Interviewer: This site on a CopG family transcriptional regulator from Pseudomonadota poses a mixed chemical problem: a binder has to cover tryptophan, methionine and alanine side chains while accommodating exposed backbone and charges of both signs.

The target sequence is: MNRLSRRLLILGLPLAALAGPALATPPKRMIAYKTPWCGCCGGWIAHMRQAGWTVEVVEREDLAPIRAQHGVPDRLASCHTAVVGAYAIEGHVPAGDVDRLLAKRPAARALSAPGMPAGSPGMEAAGREPYTTVLILNDGSTSVFGRHNGA

The starting minibinder, 66 residues long, is: GFSKKMKKKIEREFKKSYKKHPKLTIDEAFHFFMYRFIKKNGIEFSRRLHHDFRKLGREIKKELEA

Co-folded model of the target and the binder:
């Protein structure tokens, strides 16, 4: 074996570790809870699927118990609630914000796009308006997480 | 449920909102309106409120599509 073979053997052991992006990439799976009446939820679900998410859809007549379980207050509620690991994703949150949430893994309960903002994913037919996504921390306080459409 | 006065207010304001959003289906338009109406009027969102809005939304849809 030549000098490249010794480098390959060293890289071979770290190569199993360096093959990590495919092995370390978390699965993009979520459960999206929606009411049967929510016509606009489909557009958001399609947006997430186009961004590489596997979205399991579960219909519920009432989302309040799911929101309560994840600490989403009524004032930040929207028309659907998705669950990704320990996080709730409330409403029409852009896929980029969800990806950033999972990359950062803040000590938080949920991420919300309250009020179904016009121009958010799945609400494009309503026009466009500035909006934010709001992080709900473990103590119930909130902070702006993402700013969209000039917000 | 909503009082008669509140139902009439919601119906009137929804119809105005719906006219401004001709690309939305009536179901989308009512959902969009509902969350904005709740926020605008400082109303506490609750299971009962959501139920009452859904019921009223179905009534309005039936009337407009008749």

How do the two meet?

Designer: The binder's second helix lies against the site, much of which is loop, with flanking loops and the third helix reaching the edges. All structures and binding effects discussed here are computed predictions, and none is a measurement. Each mutant is made from the best design so far, the incumbent, and compared with it.

Interviewer: What happens with E28->F and Y35->I together, both in the binder's second helix?

Designer: The pair is computed to be unfavorable. E28 rests on target C40, while Y35 hydrogen-bonds to the backbone of target S78 and C79 and lies against them, G115 and M116. The mutant cannot be placed reliably, and neither swap can be blamed alone.

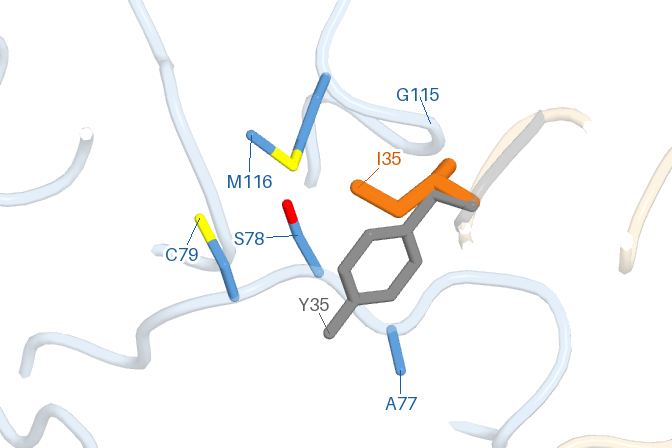
Y35->I, laid onto the earlier design's pose near target S78, C79 and M116, with the old side chain gray, the new one orange and target residues blue. Each close-up shows one of several predicted models, with close polar atoms joined by dashes; the text goes by what most predictions agree on, which may be fewer bonds.

Interviewer: And L24->F, in the loop before that helix?

Designer: It comes out behind in the prediction. L24 covers target A125 and A126, and with phenylalanine no dependable pose emerges. A rigid ring may fit those small side chains poorly.

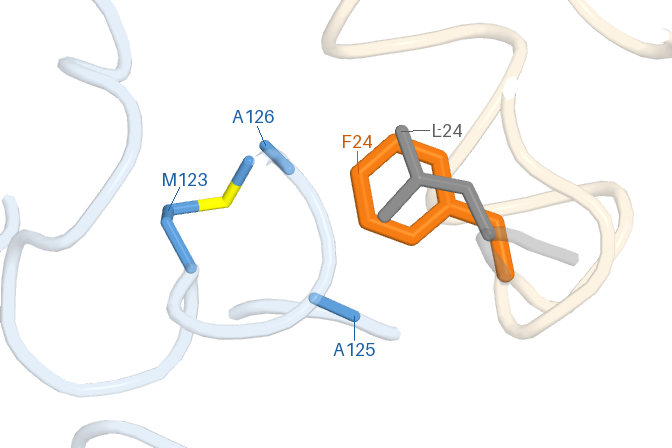
L24->F beside target M123, A125 and A126.

Interviewer: What about F30->Y, in the second helix?

Designer: The prediction is essentially unchanged, so F30 stays. Neither ring keeps steady contact with the target, which presumably leaves the added hydroxyl little to do.

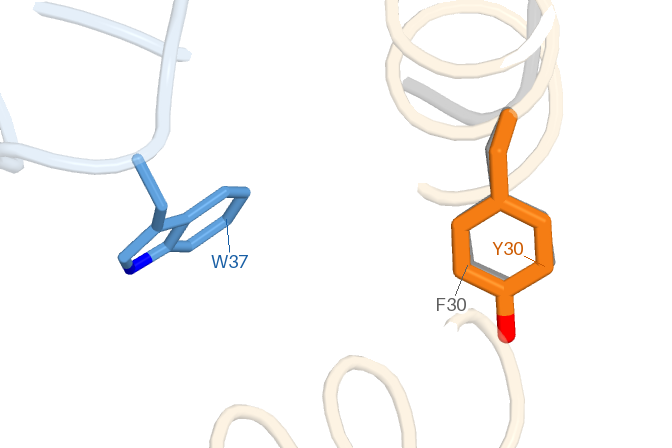
F30->Y with target W37.

Interviewer: R47->E reverses a charge in the third helix. How does it fare?

Designer: It is computed to be favorable and becomes the incumbent. Arginine forms a salt bridge with target D62; glutamate instead pairs with target R67 and rests on A64, despite the like charge of D62 nearby. Elsewhere, binder H21 loses its hydrogen bond to the backbone of target A126, and binder Y35 its packing against target C79. A shorter side chain without positive charge may suit the neighborhood of R67.

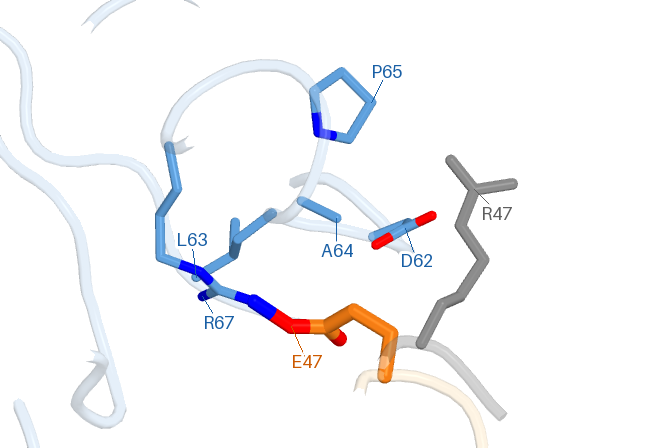
R47->E among target D62, A64 and R67.

Interviewer: And the same reversal further along that helix, R54->E?

Designer: This mutant comes out ahead in the prediction, and the swap is carried forward. Both side chains lie against target W37, but glutamate adds a hydrogen bond to target T35. That polar contact, made without giving up the tryptophan, may contribute.

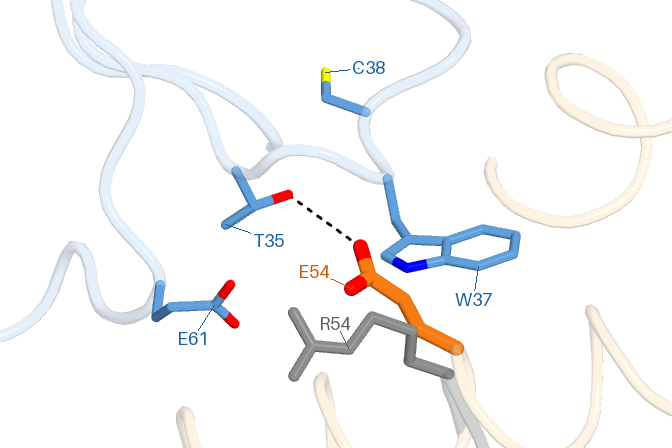
R54->E with target T35, W37 and E61.

Interviewer: What does shortening an acid in the second helix, E28->D, do?

Designer: It comes out about level, so E28 remains. In the incumbent, glutamate only grazes the target, whereas aspartate settles against target G39 and C40 and hydrogen-bonds to their backbone. However, binder F45 loses contact with target A77, and binder E54 its bond to target T35. The gains and losses may cancel.

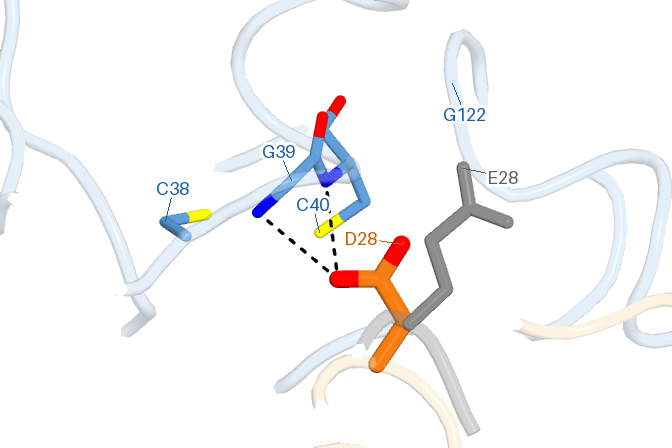
E28->D beside target C38, G39 and C40.

Interviewer: How about F32->Y in the second helix with E47->Q in the third?

Designer: Together they come out behind in the prediction. Tyrosine keeps the ring's contacts with target A118, M123 and A126 but loses M116. Glutamine trades the salt bridge for hydrogen bonds to target D62 and R67, plus a backbone hydrogen bond with D74. A hydroxyl may be unwelcome in the nonpolar patch, though this mutant cannot separate the swaps.

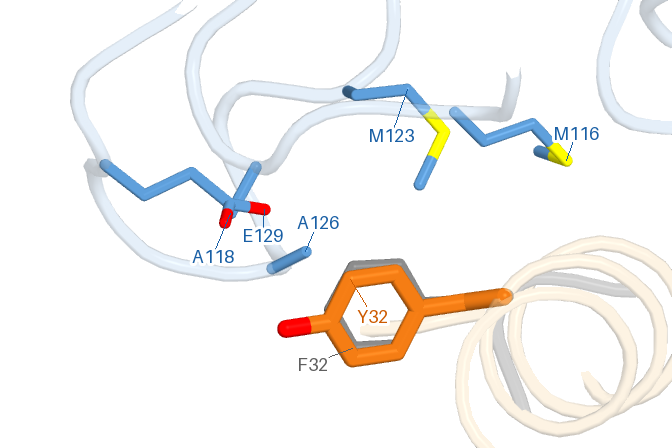
F32->Y among target M116, A118, M123 and A126.

Interviewer: Take S46->R, in the loop before the third helix, with H51->N, within that helix.

Designer: That combination is computed to be strongly unfavorable. Position 46 just brushes target D74 either way, and neither residue at 51 has a steady target partner. Binder E54 loses its bond to target T35, but the contacts do not explain so large a drop.

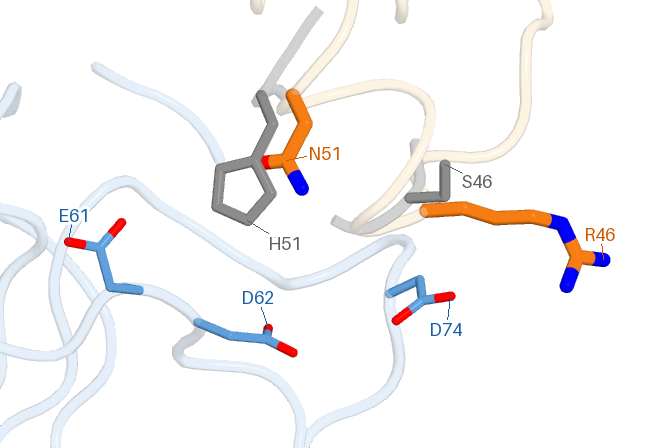
H51->N and S46->R with target E61, D62 and D74.

Interviewer: What about Y35->N on its own?

Designer: It comes out far behind in the prediction, with no trustworthy pose. Asparagine can form hydrogen bonds, but it is probably too short to reach the backbone of target S78 and C79 while also covering G115 and M116, as tyrosine does.

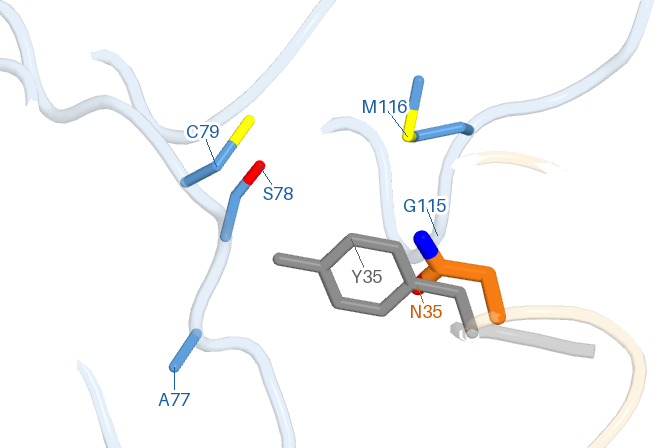
Y35->N near target S78, C79, G115 and M116.

Interviewer: And F32->Y paired with E54->F?

Designer: The computed effect is unfavorable. Tyrosine again loses target M116. Phenylalanine at 54 still lies against target W37 but cannot hydrogen-bond to T35. Other contacts rearrange too: binder H51 gains target W37 while binder R58 loses it. Either swap could be responsible.

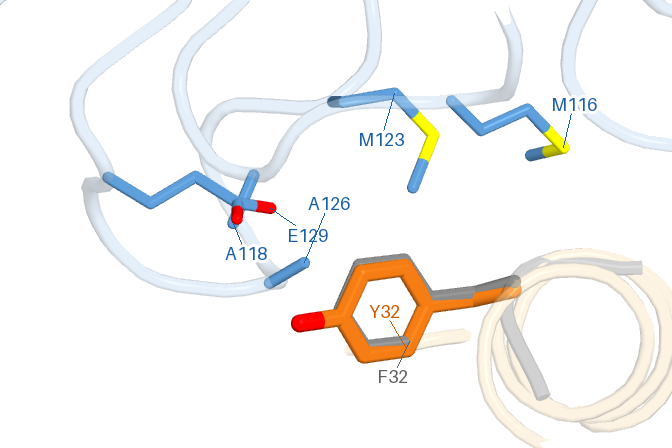
F32->Y with target M116, A118, M123 and A126.

Interviewer: What comes of H21->M, in the loop before the second helix, plus H50->S in the third?

Designer: The mutant falls behind in the prediction. H21 touches target A126, whereas methionine finds no lasting contact. Position 50 has no steady target partner before or after, and the bond from binder E54 to target T35 disappears. Losing the loop contact may matter, but its effect is not isolated.

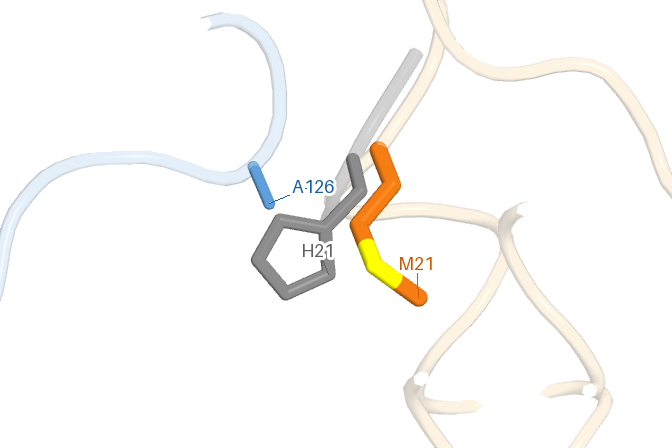
H21->M beside target A126.

Interviewer: How does E47->Q do alone?

Designer: It is computed to be roughly neutral, and E47 stays. Glutamine still rests on target D62 and A64, with a hydrogen bond to D62 replacing the salt bridge to R67. That bridge therefore seems dispensable, and the earlier gain here may owe more to removing arginine. It also points to F32->Y as the likely liability when these two swaps are combined.

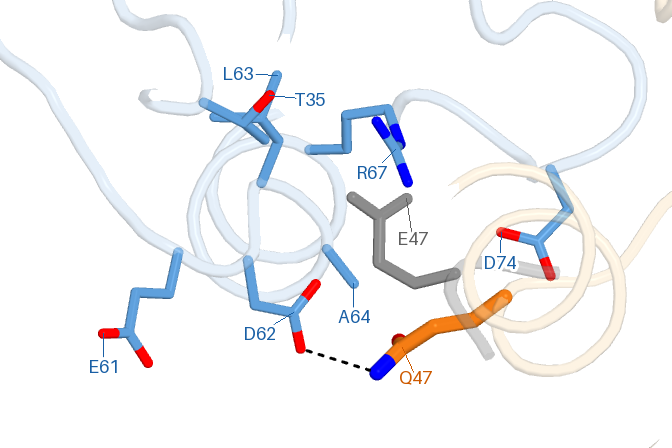
E47->Q among target D62, A64 and R67.

Interviewer: Back in the binder's loop, what about L24->Y?

Designer: It is computed to be highly unfavorable. Leucine's fit against target A125 and A126 gives way to a complex too uncertain to interpret. As with phenylalanine, an aromatic ring seems a poor match for this spot.

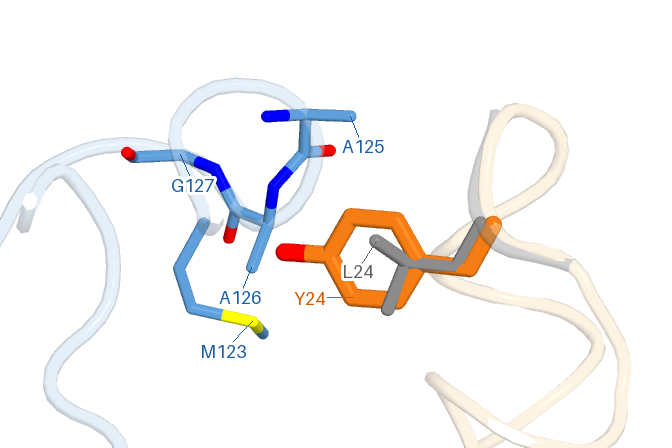
L24->Y, laid onto the earlier design's pose near target M123, A125 and A126.

Interviewer: And Y35->Q?

Designer: The prediction puts it far behind, again without a reliable placement. Glutamine is longer than asparagine, yet it too fails to replace tyrosine against target S78, C79, G115 and M116. The likely requirement is a broad ring and a hydrogen-bonding tip in one side chain.

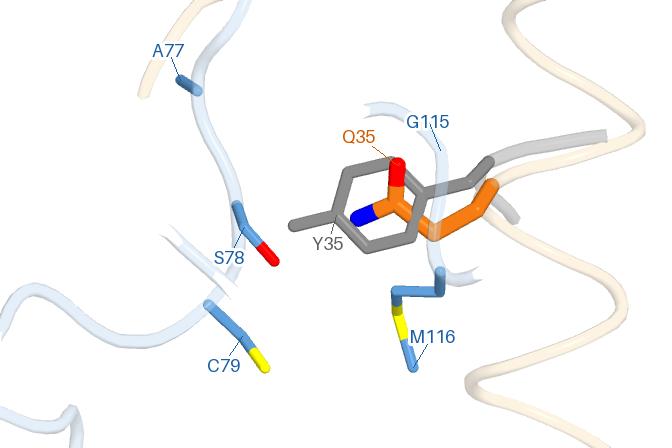
Y35->Q near target S78, C79, G115 and M116.

Interviewer: What does a smaller side chain do, as in L24->V?

Designer: It comes out far behind in the prediction, and its pose is uncertain. Valine may be too short to reach target A125 and A126. Since larger rings also fare poorly, leucine's particular shape appears to matter beyond its being nonpolar.

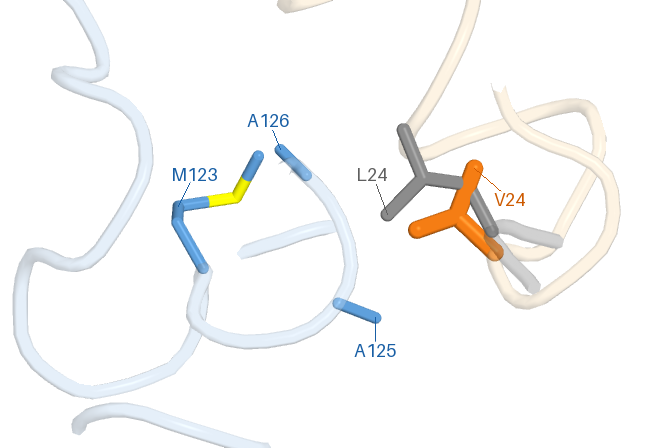
L24->V, laid onto the earlier design's pose near target M123, A125 and A126.

Interviewer: How about F30->M in the second helix with H51->L in the third?

Designer: The pair is computed to be strongly favorable and becomes the incumbent. Neither original residue holds a steady target contact. Methionine now lies against target W37, while leucine only skims T35 and E61. Binder D27 also gains contact with target W37 and hydrogen bonds to the backbone of G39 and C40, although binder F32 loses target M116. Flexible methionine may let the helix seat more closely, but the credit belongs to the pair.

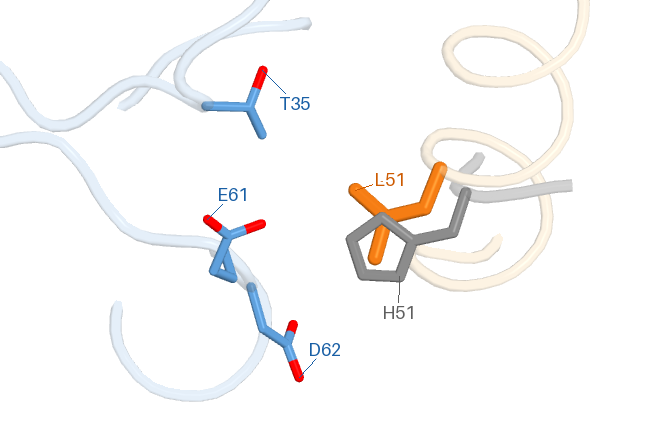
H51->L with target T35, E61 and D62.

Interviewer: And L24->V on this incumbent?

Designer: Once more it comes out far behind in the prediction. Valine keeps no steady contact where leucine covers target A125 and A126, and the binder shifts. Some new contacts form, but binder H21 loses target A126 and binder D27 loses target G39. This supports the idea that leucine's reach helps position the binder.

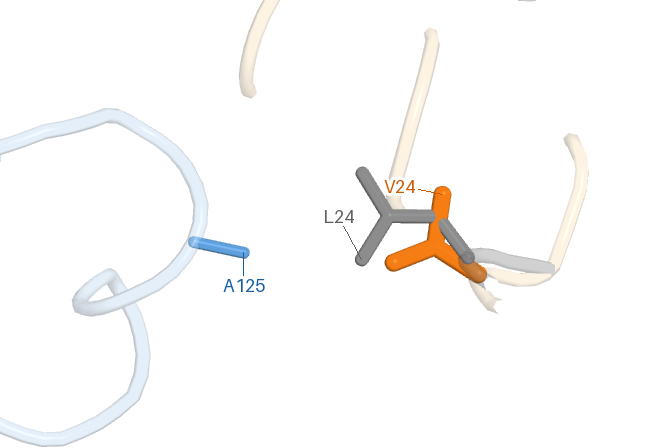
L24->V near target A125, with the old binder laid onto the new pose.

Interviewer: Which design is best overall?

Designer: The one carrying F30->M, R47->E, H51->L and R54->E. It comes out far ahead of the start in the prediction, with a confidently modelled interface.

Its sequence is: GFSKKMKKKIEREFKKSYKKHPKLTIDEAMHFFMYRFIKKNGIEFSERLHLDFEKLGREIKKELEA

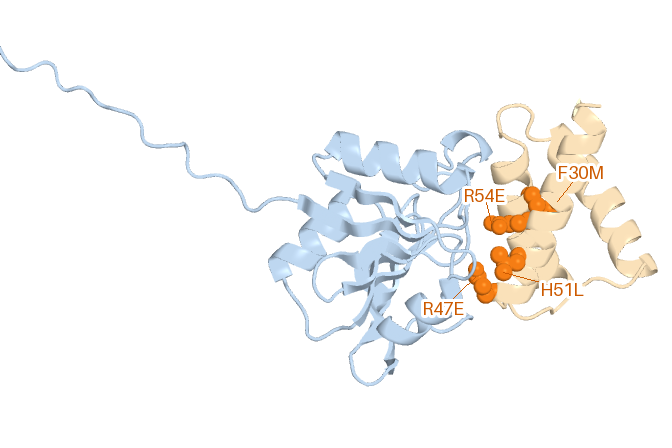
The whole final complex, with the target pale blue, the binder pale orange and side chains that differ from the start as orange spheres.

Interviewer: What does this target want from a binder?

Designer: The predictions favor leucine at binder position 24, against target A125 and A126, and tyrosine at 35, bonding to the backbone of target S78 and C79. Phenylalanine at 32 appears to suit the patch of target A118, M123 and A126, though that evidence comes from paired swaps. Binder H31 also lies across target W37, M116 and nearby cysteines, but no swap tests it.

Around target W37, they favor binder M30 together with L51, a combination in which binder D27 reaches the backbone of target G39 and C40. Glutamate is preferred at 54, beside target T35, and either glutamate or glutamine serves at 47, near target D62 and R67.

They argue against aromatic rings or valine at 24, amides at 35, arginine at 47 or 54, and probably tyrosine at 32. An added hydrogen bond need not improve predicted binding, as aspartate at 28 shows, so each new contact should be weighed against what the rest of the interface gives up.